A phenylalanine is the most distinctive residue of this site, an aromatic ring set in a helix among methionines, isoleucines and glutamines. It belongs to our target, the nucleoid-associated protein TREAZ_1793 from Spirochaetota, which we approach with an 87-residue helical minibinder. Every structure and binding effect here comes from computation, not experiment.

Target sequence: MNINPFDILKNAQKIQEQMGAFQEKLGGLRIEGSSGGGMVTIAMNGRMEVLQISISPEAMEDRDMLQDLIAAAFNSALEKARETVNREMGALAGMPGGFPPGGFPGVVPGVQ

Starting binder: QMSIAAFFLRLYFNELLELAEENGGDFTKDDAIEALEEFAEEFAKVGVDSEVFEEEVDTLIELLKKNGTDDAEKIFKIFDDYLERLQ

This is the structural model for those sequences.
């Protein structure tokens, strides 16, 4: 074995602490998605927790339209949140623009 | 998109790989299994999605036991292929 168990444990604890701090940072973010020119707005944080929903009176005039607008705003917020999380992970790994679509290359960035 | 847990697991393995290379040694299958076990114990302390994550780690350990070698590049490929399928 070329890595002693203490180094394995010490690095696992370091990574756990970094993950904990990263999740707290994501929890402090605010990301907003919208639909219908702002008739429905959904705010969420980087942990994908919904913080607020705002619905204009105009959006409430048609139940079917309201349901479509909510779905669109929610998907808009989710996409922006995913992009934000990807950008934050990239910054931590030395890729400030985020990871490219399709995920990691075959080797983790920063090893090459 | 990559899960947060998978991202930090990759960072952890990269640091251990660099440590092994600095010591002029190999990153063995047994090193990878021990690292996965230790990582799972530390992530259980975070409390977020830990049960699902522990099952994924157990699956990776079984894949390494069945298909792994003492070649670090092949170990990382097994790892990366599995994690890509979870995305």
């Amino acid at each position: 074995m070329n890595i002693n168990p203490f180094d394995i444990l010490k690095n696992a604890q370091k990574i756990q602490e970094q993950m904990g701090a990263f999740q707290e940072k994501l929890g402090g973010l605010r990301i907003e998605g919208s639909s219908g020119g702002g008739m429905v707005t959904i705010a969420m944080n980087g942990r994908m927790e919904v913080l607020q929903i705002s619905i204009s009176p105009e959006a409430m005039e048609d139940r079917d339209m309201l349901q479509d607008l909510i779905a669109a705003a929610f998907n808009s917020a989710l996409e922006k949140a995913r992009e934000t999380v990807n950008r934050e992970m990239g910054a931590l790994a030395g890729m400030p623009g985020g990871f490219p679509p399709g995920g990691f290359p075959g080797v983790v960035p920063g090893v090459q | 998109q990559m899960s947060i847990a998978a991202f930090f697991l990759r960072l952890y393995f990269n640091e251990l790989l660099e440590l092994a290379e600095e010591n002029g040694g190999d990153f063995t299958k047994d090193d990878a299994i021990e690292a996965l076990e230790e990582f799972a114990e530390e992530f259980a302390k975070v409390g977020v999605d830990s049960e699902v994550f522990e099952e994924e780690v157990d699956t990776l350990i079984e894949l390494l036991k069945k298909n792994g070698t003492d070649d670090a590049e092949k170990i990382f490929k097994i790892f990366d292929d599995y994690l890509e399928r979870l995305q």

Each design is built on the best so far, called the reference, and compared with it. Replaced residues are always the binder's, and the residues they touch are the target's.

We begin with Y to M at position 12, E to Y at 18, F to Y at 27 and D to F at 31. Y12, in helix 1, hydrogen-bonds to the target's I8 backbone and lies against N11, A12 and I15. E18 has no steady partner, loop residue F27 touches I3, and D31 grazes the target's N-terminal end. These replacements leave a much weaker predicted binder. F31 gains I3 and I8, but M12 keeps only I15, and neither new tyrosine holds a contact. Losing the Y12 hydrogen bond may be part of the cost.

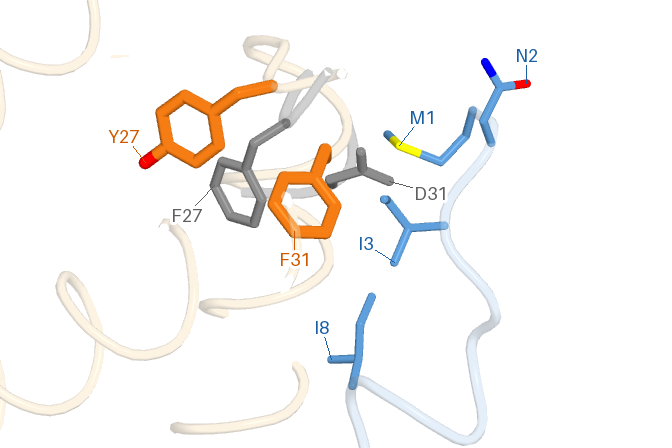
D to F at 31 and F to Y at 27 beside target M1, N2, I3 and I8, with old side chains gray, new ones orange and target residues blue. These views use one predicted model apiece and draw its polar contacts as dashes; a bond that most other predictions lack is treated as absent in the text.

The second design takes D to M at position 31 and A to I at 35, both in helix 2, where the old residues only brush target I8 and, for D31, the N-terminus. Next to the reference, it is predicted to bind far worse. No reliable bound arrangement emerges, so crowding by the branched I35 is only a guess.

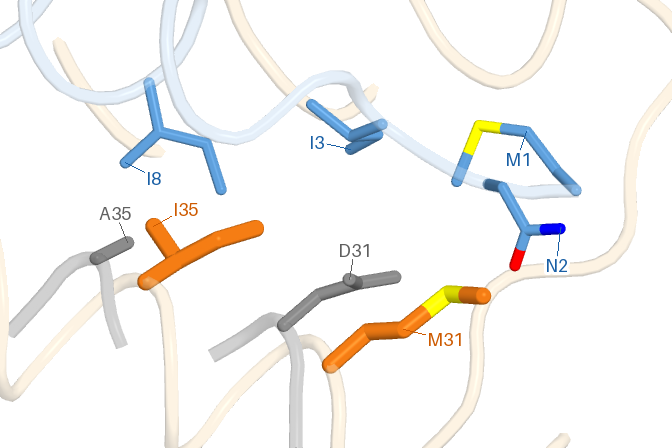
D to M at 31 and A to I at 35, near target M1, N2, I3 and I8.

Now consider F to L at position 8, D to S at 26, D to Y at 31 and F to Y at 43. F8 nestles among target I15, Q18, M19, F22 and L92, and F43 touches M19; the aspartates make only glancing contact. Computed affinity turns out much lower, with no trustworthy placement. Leucine may underfill the space F8 occupies.

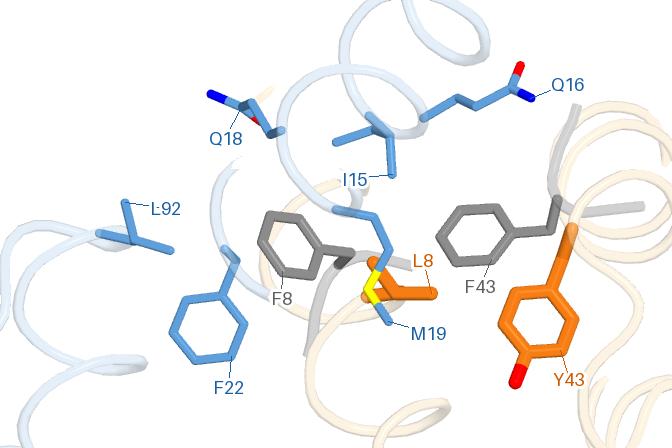
F to L at 8 and F to Y at 43, with target I15, Q16, Q18, M19, F22 and L92.

Next come M to V at position 2, L to A at 11, L to Y at 16 and F to E at 43. M2 touches target F104, L11 skims I15 and L92, L16 meets N11, and F43 meets M19. The computed call is strongly unfavorable, and the complex is uncertain. A charge beside the greasy M19 is one plausible cause.

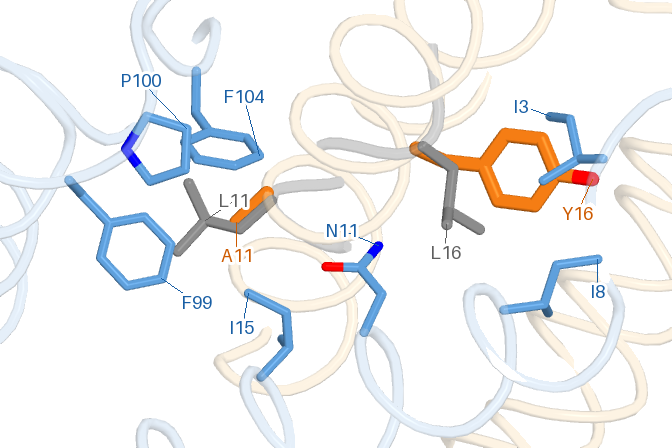
L to Y at 16 and L to A at 11, with target I3, I8, N11, I15, F99 and F104.

Take F to N at position 7, E to F at 18, L to M at 19 and E to R at 34. F7 covers target M89, L92, A93, F99 and F104; E18 is free, L19 touches D7, and E34 touches M1, P5 and I8. With these replacements, binding would probably be badly compromised. The binder finds no convincing position, perhaps because a small amide cannot cover that hydrophobic patch.

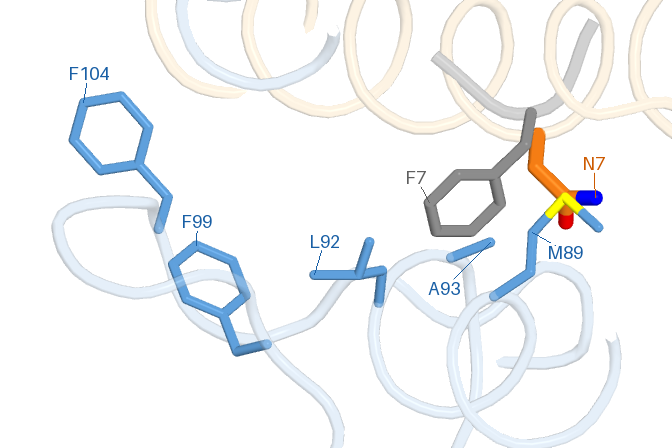
F to N at 7, facing target M89, L92, A93, F99 and F104.

The sixth design has L to R at position 11, D to K at 26, E to A at 42 and G to F at 47. L11 and D26 barely reach the target, E42 lies against A12, Q13 and Q16, and loop residue G47 has no steady contact. The result is a stronger predicted binder, which becomes the reference with all four replacements.

The binder shifts on the target. R11 contacts I15 and F99 and hydrogen-bonds to Q18, K26 pairs backbone to backbone with I3, A42 keeps Q16, and F47 reaches M19 and Q23. Binder F39 also gains M19, while I4 loses it. Added nonpolar cover and the new hydrogen bonds probably help, but no single replacement can be credited.

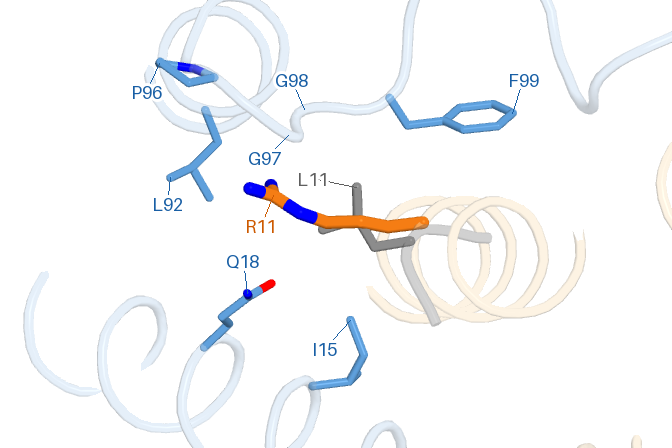
L to R at 11, with target I15, Q18, L92 and F99.

We then try F to E at position 7, R to K at 10, F to W at 27 and E to K at 38. F7 rests on target M89, L92 and A93, R10 on F99, F27 on I3 and E38 on I8. Against the reference, modelled binding is far worse, with no dependable arrangement. Burying a carboxylate where F7 sat would be costly.

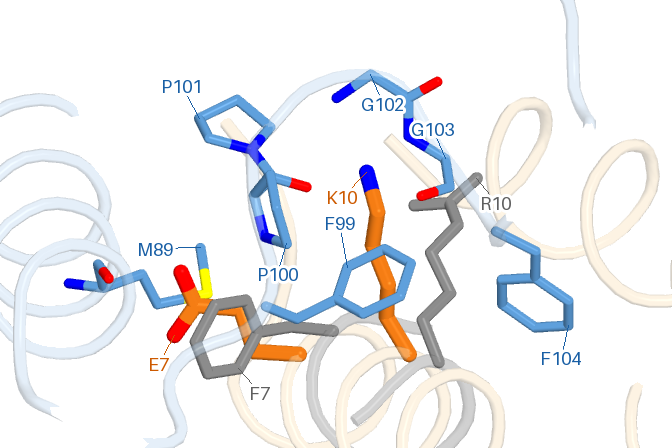
F to E at 7 and R to K at 10, overlaid on the reference pose near target M89, F99 and F104.

Consider R to K at position 11 and K to R at 45. R11 touches target I15 and F99 and bonds to Q18, while K45 lies along Q16. Predicted affinity is essentially unchanged, and the reference stays. K11 keeps only I15, and R45 adds a hydrogen bond to Q16. Either these effects cancel or neither bond matters much.

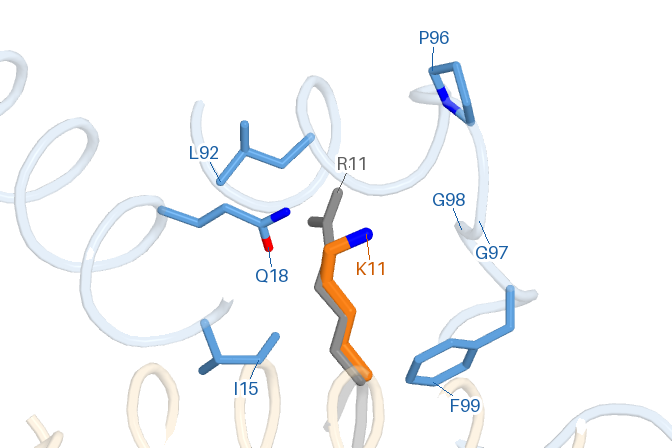
R to K at 11, with target I15, Q18, L92 and F99.

The ninth design combines F to Q at position 8, L to N at 19, K to N at 26 and D to T at 80. F8 sits among target I15, M19, F22 and their neighbors, L19 touches D7, K26 pairs with I3, and D80 has no steady partner. The predicted effect is strongly unfavorable, leaving no credible complex. Glutamine probably suits the oily surroundings of position 8 poorly.

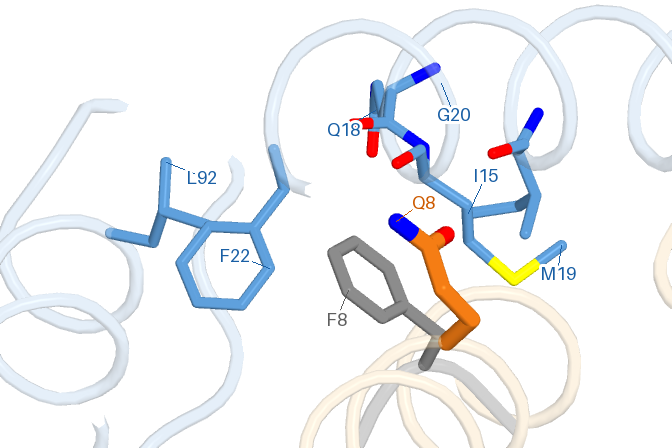
F to Q at 8, overlaid on the reference pose among target I15, Q18, M19, F22 and L92.

Now take I to L at position 4 and D to I at 31. I4 contacts target F22 and V85, and D31 contacts I3. Binding would probably be little affected, so neither is kept. L4 holds F22 and trades V85 for M89, while I31 stays on I3 and binder F27 lets go of it. Similar hydrophobic contacts seem to substitute for one another.

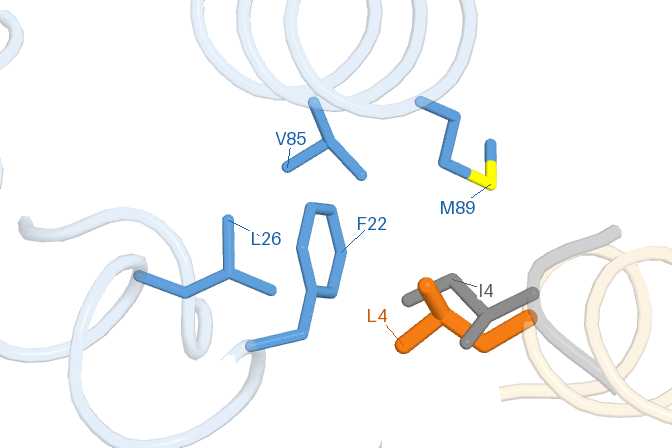
I to L at 4, with target F22, L26, V85 and M89.

Next are E to D at position 34, which touches target I8, and F to Y at 39, which touches I15 and M19. They leave an equally good binder in the prediction. The shorter D34 hardly reaches I8, while Y39 keeps the ring's partners, suggesting room for a hydroxyl. The reference stands.

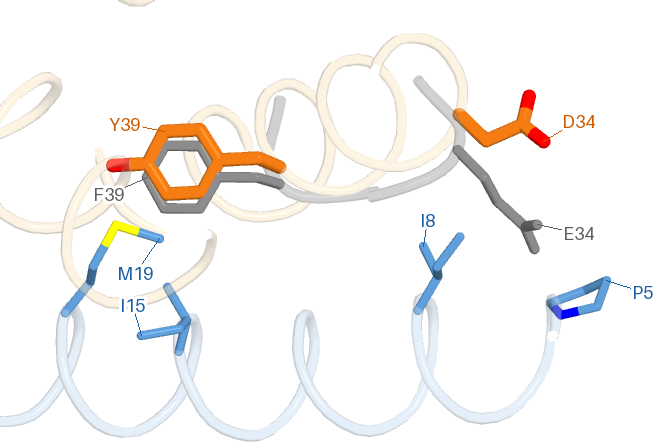
F to Y at 39 and E to D at 34, with target P5, I8, I15 and M19.

The twelfth design makes F to W at position 8, L to Q at 19, F to I at 43 and K to S at 45. F8 occupies its hollow beside target F22, and the others touch D7, M19 and Q16 respectively. This variant is expected to bind worse than the reference. W8 keeps the same partners, I43 retains M19, and Q19 and S45 hydrogen-bond to N11 and Q16. However, binder I4 loses F22 and V46 loses Q23. The larger ring may be pushing the helices apart.

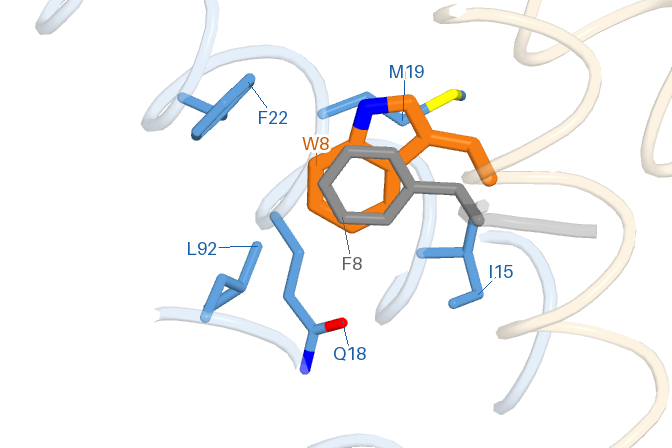
F to W at 8, among target I15, Q18, M19, F22 and L92.

Then come F to L at position 7, Y to H at 12, F to L at 76 and L to S at 83. F7 covers target M89, L92 and A93, and Y12 bonds to the I8 backbone; the other two, in helix 4, lack steady target contacts. Computed affinity falls sharply, and no clear binding mode remains. Smaller interface side chains could be responsible, as could a loosened binder fold.

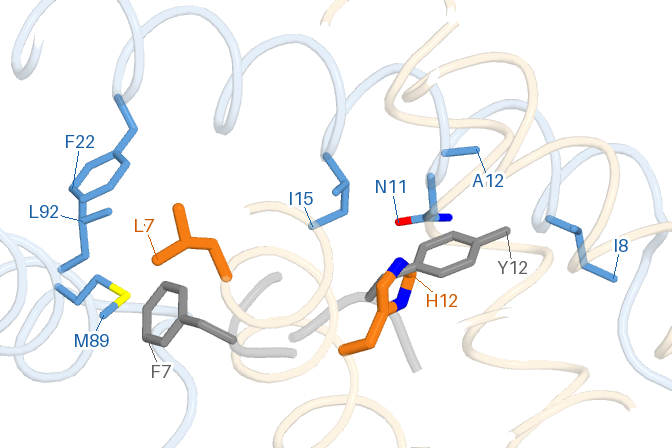
F to L at 7 and Y to H at 12, overlaid on the reference pose near target I8, N11, I15, M89 and L92.

Consider E to L at position 38, which touches target I8, and L to F at 83, which has no steady partner. The computed call is neutral, and we keep the reference. L38 adds L9, F83 stays clear of the target, and binder D80 picks up F104. Extra contacts need not improve a prediction.

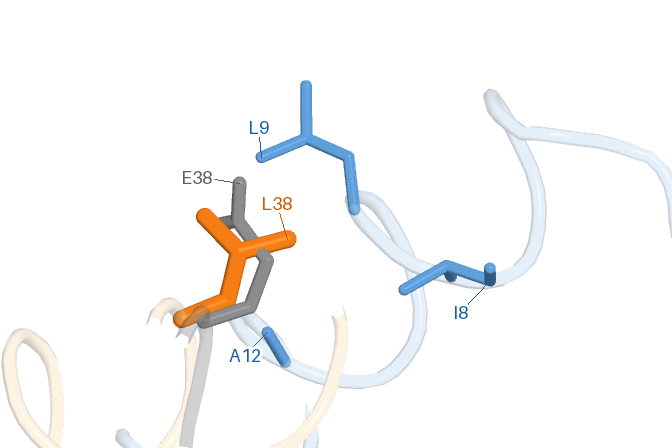
E to L at 38, with target I8, L9 and A12.

Another design carries L to M at position 17, A to D at 42, K to W at 45 and F to I at 76. A42 and K45 both touch target Q16, while L17 and F76 make no steady target contact. Binding would probably be severely compromised. W45 stays on Q16, but D42 only grazes it, and binder Y12 loses its hydrogen bond, F39 loses I15 and V46 loses G20. A short, charged side chain at 42 may unseat helix 2.

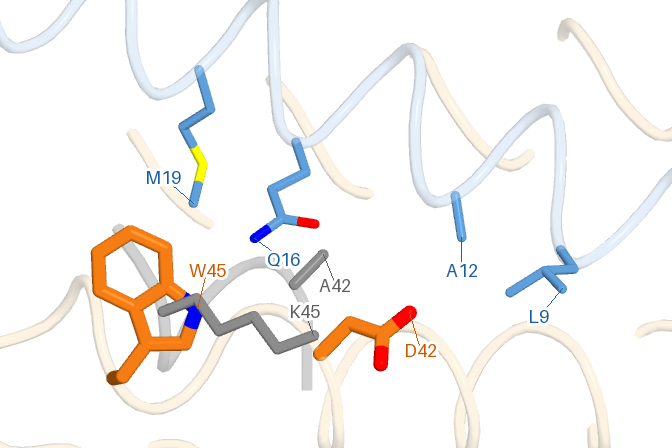
A to D at 42 and K to W at 45, with target L9, A12, Q16 and M19.

Take F to M at position 8, L to F at 17, D to I at 31 and E to N at 84. F8 spans target I15, Q18, M19, F22 and L92, D31 touches I3, and the others have no steady partner. The predicted binder is much weaker. M8 retains only M19 and F22, although I31 adds I8. Since I31 was tolerated earlier, the lost ring is a likelier culprit, though F17 and N84 are not excluded.

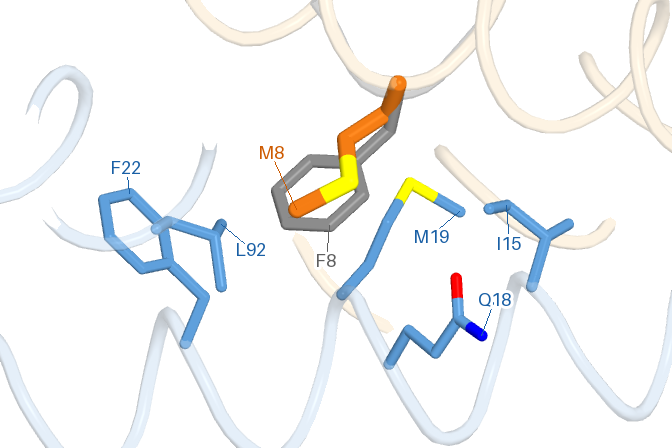
F to M at 8, among target I15, Q18, M19, F22 and L92.

Now try Q to S at position 1 and G to D at 25. Q1 has no steady contact, and loop residue G25 forms a backbone hydrogen bond with target M1. Next to the reference, this design is predicted to bind better, and both replacements are kept. S1 remains free, while D25 lies against M1, N2 and I3, and binder K26 now pairs with the backbones of both M1 and I3. A better-seated loop is the likely explanation, although the replacements were not tested separately.

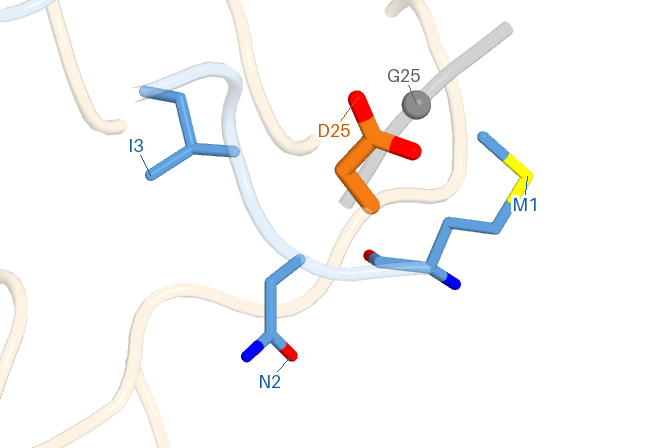
G to D at 25, beside target M1, N2 and I3.

This is the best design overall, with a confidently modelled interface and far better predicted binding than the start. It carries S1, R11, D25, K26, A42 and F47.

Final binder: SMSIAAFFLRRYFNELLELAEENGDKFTKDDAIEALEEFAEAFAKVFVDSEVFEEEVDTLIELLKKNGTDDAEKIFKIFDDYLERLQ

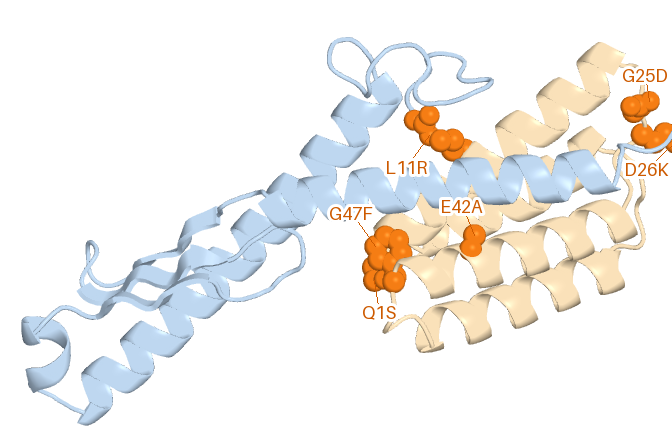
The final complex, with the target pale blue, the binder pale orange and side chains that differ from the start as orange spheres.

What does this target want? The predictions favor a largely hydrophobic, aromatic face. On binder helix 1, that means phenylalanine at 7 against target M89, L92 and A93, phenylalanine at 8 among I15, M19 and F22, and tyrosine at 12 bonding to the I8 backbone. Position 4 takes isoleucine or leucine, and 11 a long basic side chain over I15.

Around target M19, they favor rings at binder positions 39, 43 and 47, with alanine at 42 facing Q16. At the target's N-terminus, they favor a loop with D25 alongside and K26 pairing through its backbone. Positions 34, 38 and 45 accept some variation.

The predictions argue against polar or smaller residues at 7, 8 and 12, tryptophan at 8, and acidic residues at 42 or 43. Each of these came with other replacements, so treat the warnings as inferences.